# Nanobody mutations against plasmid maintenance system killer protein

Target, plasmid maintenance system killer protein: MTKDKDKLYFRVEYDSGTKVVWGKAVERQLARLPAQICEKLQAWATDVRLIGIREARRRPGYHDEPLHGQRQGQRSVRLSRSYRAIYLEHESGTVLVEVIEVNKHGY

Starting nanobody, numbered sequentially rather than by an antibody scheme: QVQLVESGGGLVQPRGSLRLSCAASGFTSTIRFVSWYRQAPGKEREMVSTIDPDDGDTNYSDSVKGRFTISRDNAKNTVYLHMNSLKPEDTAVYYCNAFTLFGVPWGQGTQVTVSS

All structures and binding effects here are computed predictions, not measurements.

## Tryptophan in place of Phe99

The starting nanobody is the initial reference, against which variants are compared. Its Phe99, in CDR3, packs against the target's Trp22, Leu30, Cys38 and Gln42. Tryptophan is predicted to weaken binding severely, leaving no reliable pose. The larger ring probably overfills this mostly hydrophobic pocket.

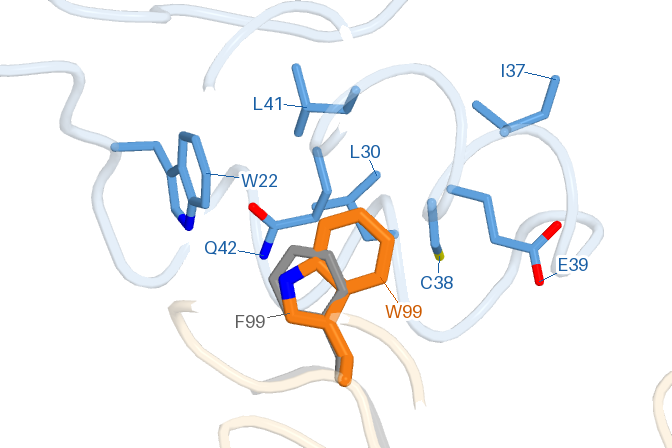
Tryptophan (orange) in place of Phe99 (gray), with target residues including Trp22, Leu30, Cys38 and Gln42 in blue. Dashes in these pictures mark polar contacts in a single prediction; the discussion ignores those that don't recur across predictions.

## Asparagine in place of Gly103

Gly103, also in CDR3, only grazes the target's Gln42. With asparagine, predicted binding is stronger, and this variant becomes the reference. Asn103 touches Gln42 just as lightly, so the contacts do not explain the gain. Replacing a flexible glycine may steady the loop.

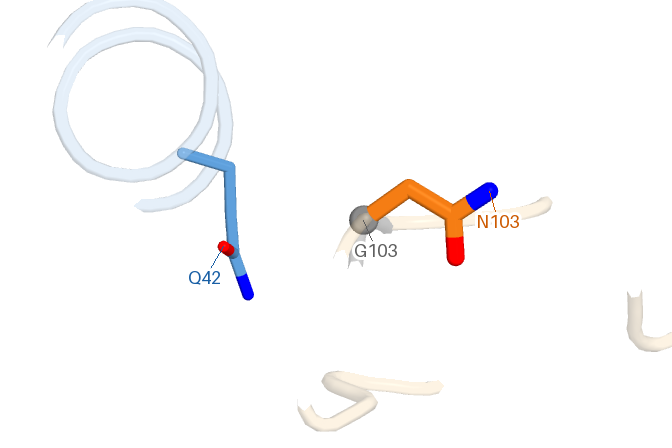
Asparagine in place of Gly103, beside the target's Gln42.

## Arginine in place of Leu101

CDR3's Leu101 brushes the target's Trp22, Gln42 and Arg49. Arginine leaves predicted binding essentially unchanged and is not adopted. It makes the same faint contacts, suggesting a position exposed enough to accept either a greasy or a charged side chain.

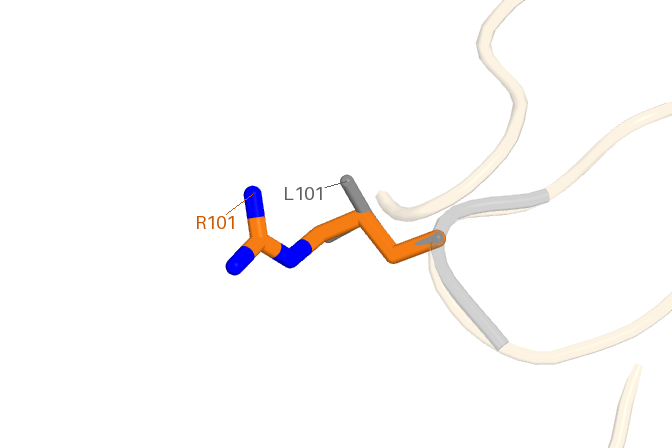
Arginine in place of Leu101, with no target residue near enough to draw.

## Arginine in place of Ser29, isoleucine of Phe33, serine of Asp55, proline of Thr100

In CDR1, Ser29 has no lasting contact, while Phe33 rests on the target's Glu27, Leu30 and Ala31. CDR2's Asp55 forms a salt bridge with target Arg28, and the backbone of CDR3's Thr100 hydrogen-bonds to target Gln42.

Together the mutations are predicted to impair binding greatly, and no dependable pose emerges. Packing, charge pairing and backbone geometry may all suffer, so no single mutation can be blamed.

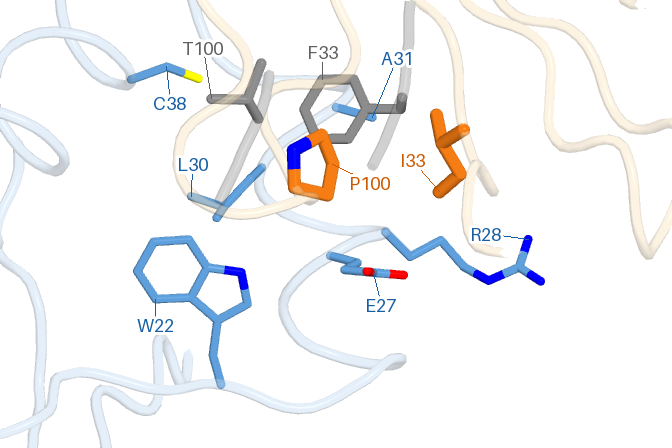
Isoleucine in place of Phe33 and proline in place of Thr100, with target residues including Glu27, Leu30 and Ala31.

## Asparagine in place of Thr100

Here only Thr100 changes, the residue whose backbone bonds to the target's Gln42. The variant is predicted to bind far more weakly and cannot be placed with confidence. Asparagine could in principle make the same backbone bond, so threonine's branched side chain may help hold CDR3 in shape.

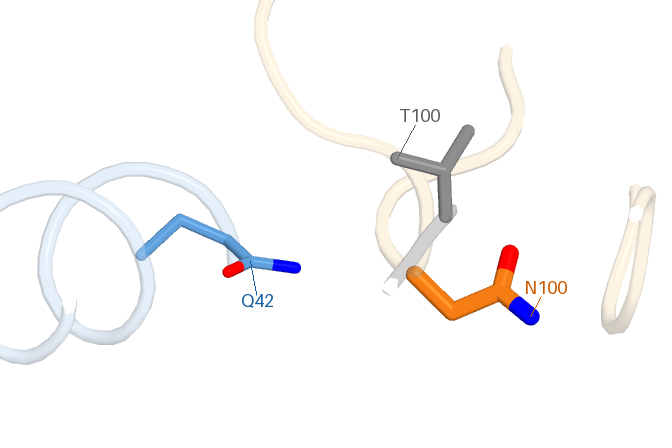
Asparagine in place of Thr100, near the target's Gln42.

## Isoleucine in place of Phe99, proline of Leu101, isoleucine of Phe102, serine of Asn103

All of these lie in CDR3. Phe99 fills the pocket by the target's Trp22, Leu101 and Asn103 are peripheral, and Phe102 skims target Gln42, Thr46 and Arg49.

Predicted binding is much weaker, with no trustworthy pose. Losing the ring at 99 is a plausible cause, though proline could also distort the loop.

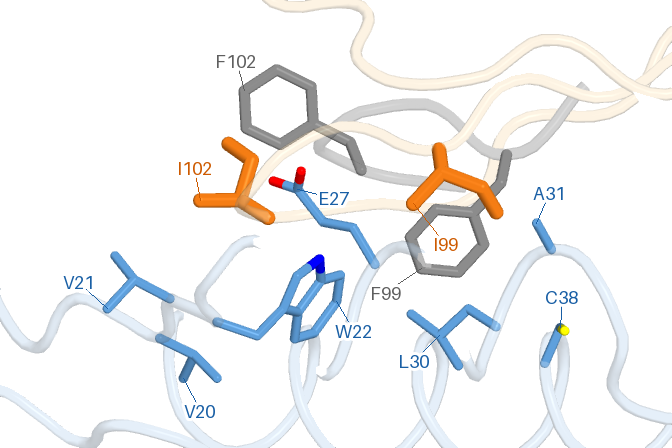
Isoleucine in place of both Phe99 and Phe102, with target residues including Trp22, Leu30 and Cys38.

## Threonine in place of Arg32, methionine of Val34, aspartate of Thr100, threonine of Val104

The nanobody's Arg32, in CDR1, packs against the target's Glu27 and forms a salt bridge with it, while lying near the like-charged target Lys24. Neighbouring Val34 makes no steady contact. In CDR3, Thr100 bonds to target Gln42, and Val104 lies against target Cys38, Glu39 and Gln42.

This variant is far inferior by the score, and its placement is uncertain. Removing the positive charge and replacing Thr100 are both suspects, but their effects cannot be separated.

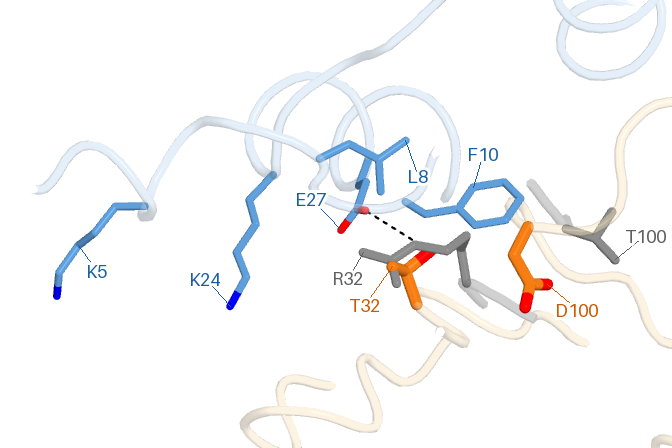
Threonine in place of Arg32 and aspartate in place of Thr100, with target residues including Lys24 and Glu27.

## Asparagine in place of Arg32

This mutation alters only the nanobody's Arg32, the partner of target Glu27. It is predicted to weaken binding sharply, and the model finds no convincing pose. Short and neutral, asparagine cannot supply the salt bridge, which apparently outweighs any relief from repulsion by target Lys24.

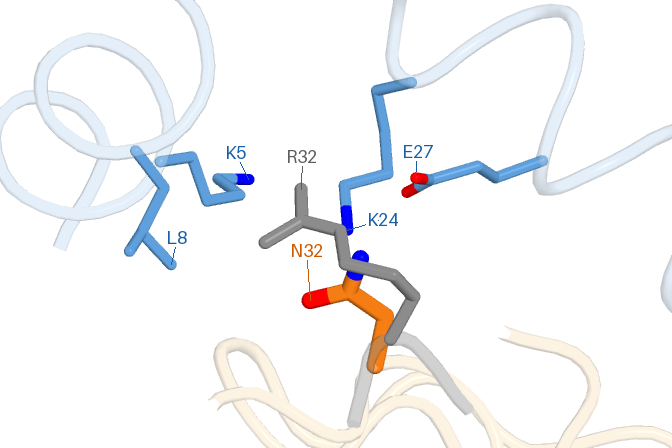
Asparagine in place of Arg32, near the target's Lys24 and Glu27.

## Leucine in place of Phe33

The nanobody's Phe33 covers Glu27, Leu30 and Ala31 on a target helix. With leucine, predicted binding is far weaker. Leu33 still packs against Leu30 and Ala31 but no longer against Glu27. Hydrophobicity alone seems insufficient, and the broad, flat ring probably fits this surface better.

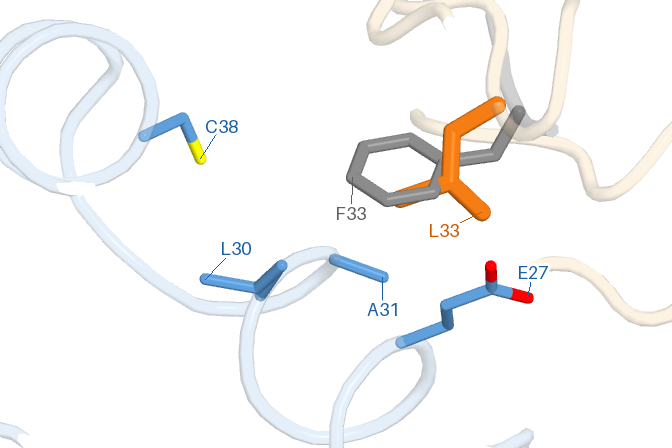
Leucine in place of Phe33, facing the target's Glu27, Leu30 and Ala31.

## Isoleucine in place of Phe33, asparagine of Asp57, phenylalanine of Asn103, proline of Val104

Phe33 sits on the helix just described, and CDR2's Asp57 pairs with the target's Arg28. Asn103 grazes target Gln42, while Val104 packs against that residue, Cys38 and Glu39.

The combination is predicted to impair binding heavily and yields no credible pose. Given the leucine result, losing Phe33 could suffice, but the other mutations may contribute.

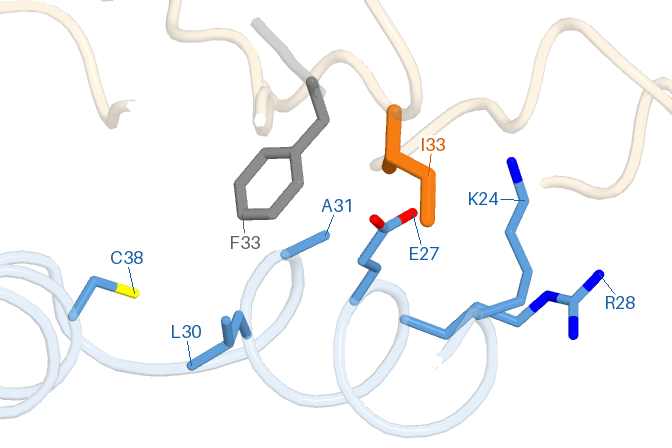
Isoleucine in place of Phe33, with target residues including Glu27, Arg28, Leu30 and Ala31.

## Leucine in place of Arg32

The nanobody's Arg32 offers target Glu27 both packing and an opposite charge. The leucine variant is predicted to bind much more weakly, without a reliable pose. A nonpolar side chain could provide some packing, so the missing charge is the likelier problem.

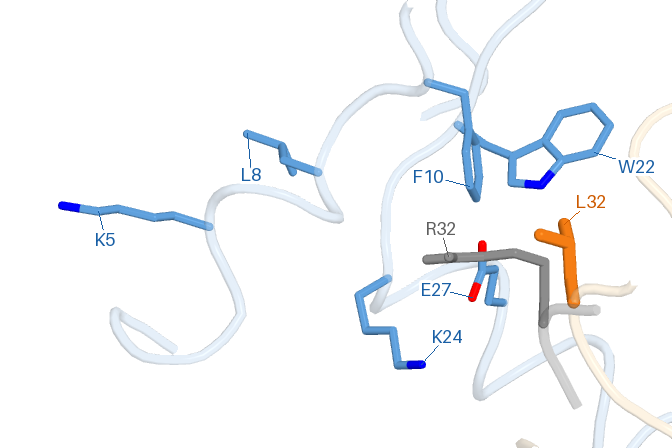
Leucine in place of Arg32, with target residues including Trp22, Lys24 and Glu27.

## Glutamate in place of Arg32

Glutamate reverses the charge of the nanobody's Arg32, which lies near both Lys24 and Glu27 of the target. Predicted binding is far weaker, and the pose is unresolved. Any attraction to Lys24 apparently cannot offset setting an acid against Glu27.

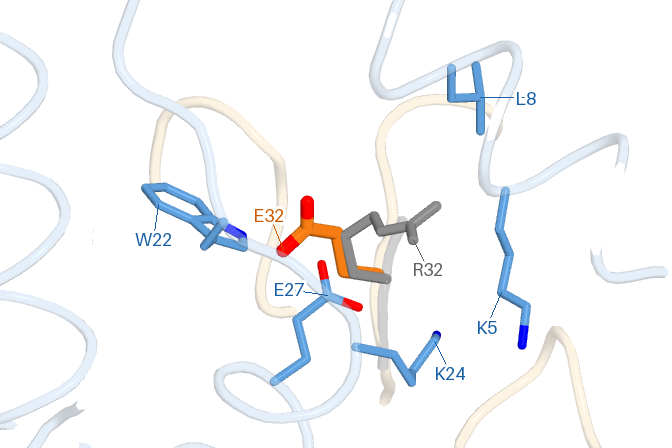
Glutamate in place of Arg32, near the target's Lys24 and Glu27.

## Tyrosine in place of Arg32 and Asp52, threonine of Asp54, methionine of Phe102

The nanobody's Arg32 pairs with target Glu27, and its Asp52, in CDR2, with target Lys24. Nearby Asp54 has no stable contact, and Phe102 meets the target only lightly.

These mutations are predicted to weaken binding drastically, and no pose is well supported. That fits the earlier losses of positive charge at 32, without showing what the other changes do.

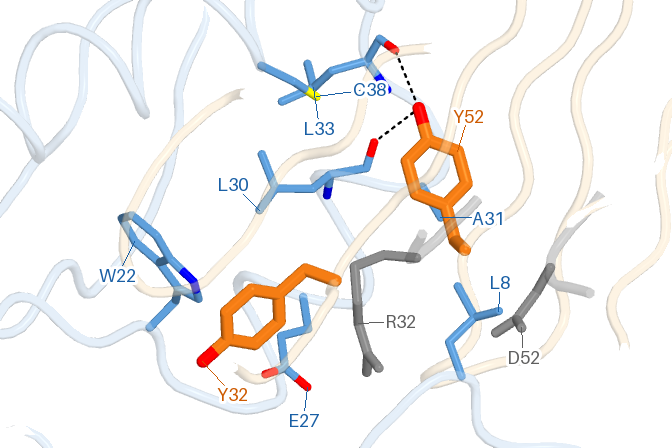
Tyrosine in place of both Arg32 and Asp52, with target residues including Trp22, Glu27 and Ala31.

## Histidine in place of Phe99

The nanobody's Phe99 nestles among target Trp22, Leu30, Cys38 and Gln42. Histidine is predicted to impair binding severely, leaving the placement in doubt. Its ring is smaller and more polar. Taken with tryptophan, this suggests the pocket selects for both size and hydrophobicity.

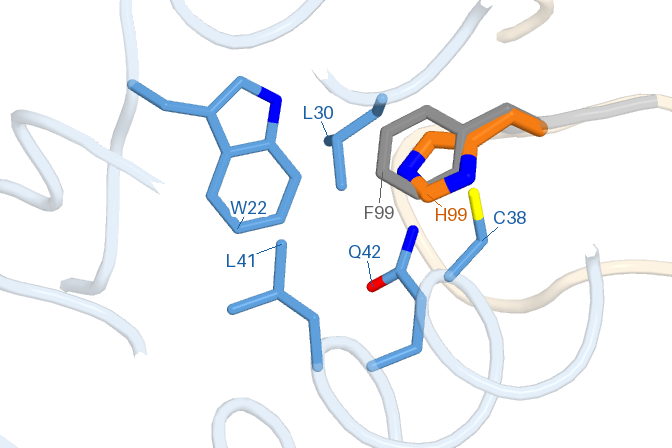
Histidine in place of Phe99, among the target's Trp22, Leu30, Cys38, Leu41 and Gln42.

## Proline in place of Asp55

Asp55 in CDR2 forms a salt bridge with the target's Arg28. With proline, predicted binding is weaker. Pro55 makes no lasting contact, the nanobody's Asp54 takes over target Lys24 from Asp52, and Phe33 loses its packing on target Glu27. The lost bridge to Arg28 probably matters, and proline may also reshape the loop.

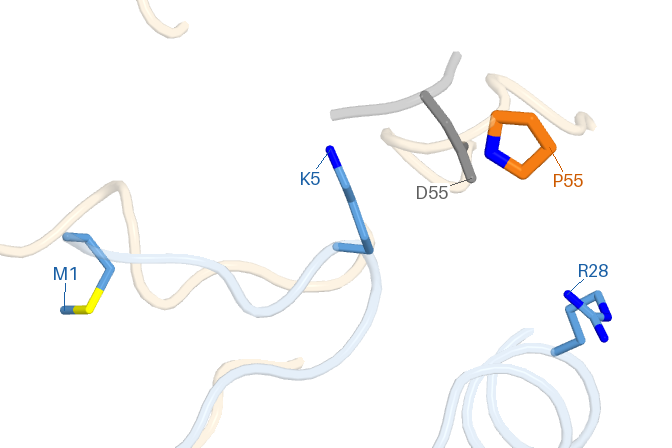
Proline in place of Asp55, with the target's Met1, Lys5 and Arg28.

## Tyrosine in place of Phe33

Tyrosine adds a hydroxyl to the nanobody ring that lies on target Glu27, Leu30 and Ala31. The variant is far inferior by the score and has no dependable pose. There may be neither room nor a hydrogen-bond partner for the hydroxyl.

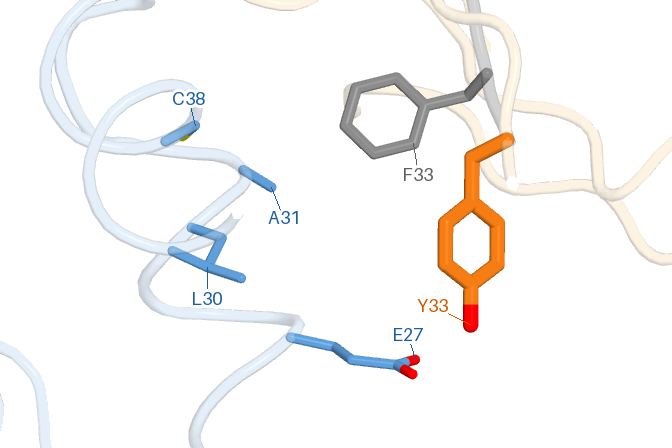
Tyrosine in place of Phe33, beside the target's Glu27, Leu30, Ala31 and Cys38.

## Leucine in place of Asp52

The nanobody's Asp52 holds a salt bridge to target Lys24. Leucine is predicted to strengthen binding, and this variant, which retains Asn103, becomes the reference.

Leu52 packs against the target's Glu27, Arg28 and Ala31, while the nanobody's Asp54 picks up Lys24 and its Phe33 loses contact with Glu27. Charged residues have nonpolar stems that leucine can lean on. The likely benefit is new packing at little electrostatic cost, since a neighbour inherits the salt bridge.

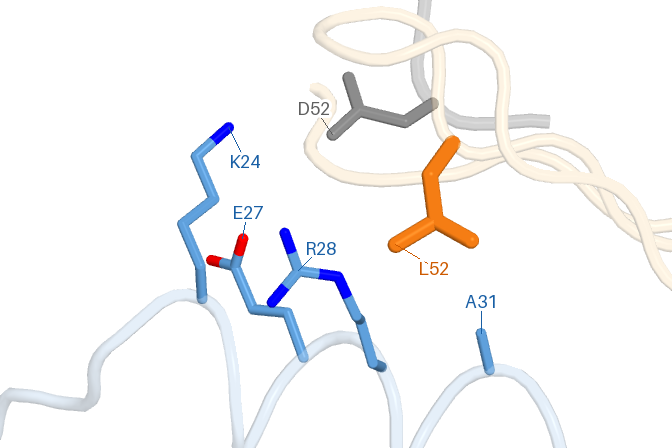
Leucine in place of Asp52, with the target's Lys24, Glu27, Arg28 and Ala31.

## Leucine in place of Phe33, alongside Leu52

In the new reference, Phe33 packs only against target Leu30 and Ala31. The leucine variant is predicted to bind more weakly, though the penalty is smaller than before, and Phe33 stays.

Leu33 keeps both contacts. The nanobody's Phe99 gains target Leu41, while Leu52 loses target Ala31. The ring may therefore matter for its close fit and its support of neighbours, beyond any contact with Glu27.

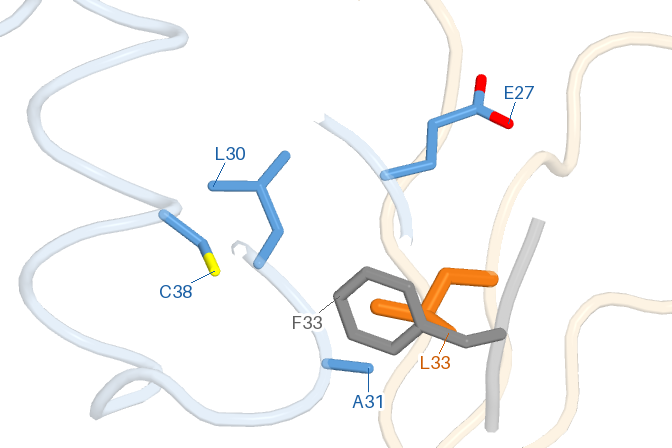
Leucine in place of Phe33, with the target's Glu27, Leu30, Ala31 and Cys38.

## Lysine in place of Arg32, threonine of Asn97, arginine of Leu101, glutamine of Asn103

The nanobody's Arg32 bridges to target Glu27, close to target Lys24. In CDR3, Asn97 grazes target Ala35, and Leu101 and Asn103 touch the target only lightly, around Gln42.

Together these mutations are predicted to improve binding, and all are carried forward. Lys32 keeps the packing and salt bridge with Glu27 without the close approach to Lys24. Thr97 makes no steady contact, Arg101 and Gln103 remain peripheral, and the nanobody's Phe102 now packs against target Arg49. Reduced repulsion and this extra packing may both help, but no single mutation can be credited. Arg101 made little difference alone.

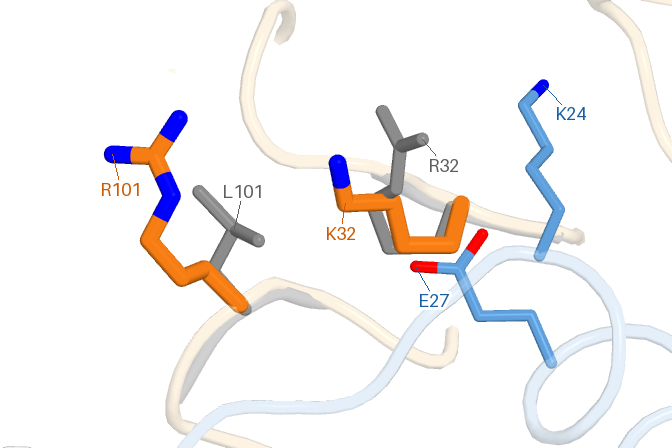
Arginine in place of Leu101 and lysine in place of Arg32, with the target's Lys24 and Glu27.

## The resulting design

The best design overall carries Lys32, Leu52, Thr97, Arg101 and Gln103. It is predicted to bind far more tightly than the starting nanobody, with a confidently modelled interface.

Final sequence: QVQLVESGGGLVQPRGSLRLSCAASGFTSTIKFVSWYRQAPGKEREMVSTILPDDGDTNYSDSVKGRFTISRDNAKNTVYLHMNSLKPEDTAVYYCTAFTRFQVPWGQGTQVTVSS

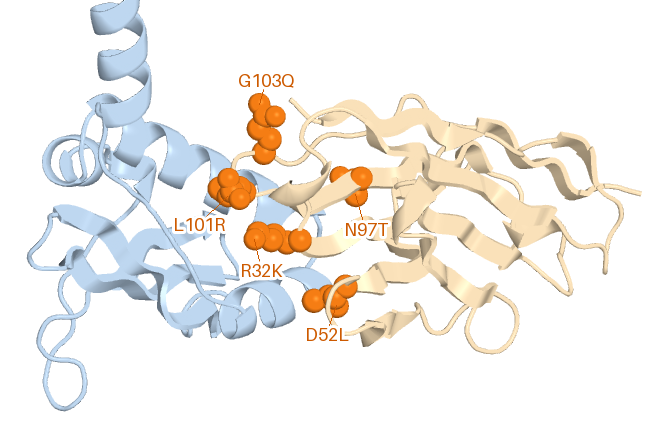
The final complex, with the target pale blue, the nanobody pale orange and side chains that differ from the start as orange spheres.

## What this target wants from a binder

The predictions favor phenylalanine at binder positions 33 and 99. The first lies on target Leu30 and Ala31, and the second among target Trp22, Leu30, Cys38 and Gln42. Smaller, larger and more polar replacements all fare worse. Leucine at 52 adds packing against target Arg28 and Ala31.

Around this core, the predictions favor complementary charges. Binder position 32 needs a long, positive side chain for target Glu27, and neutral or acidic residues there are best avoided. In the final model, the binder's Asp54, Asp55 and Asp57 pair with the target's Lys24, Arg28 and Arg32, respectively. Proline at 55 is unfavorable.

Threonine is worth keeping at binder position 100, whose backbone bonds to target Gln42. The binder's Tyr37, Thr50, Phe102, Val104 and Trp106 complete the modelled interface, though none is tested alone. The most room for variation appears at the lightly contacting positions 101 and 103, with asparagine favored over glycine at 103.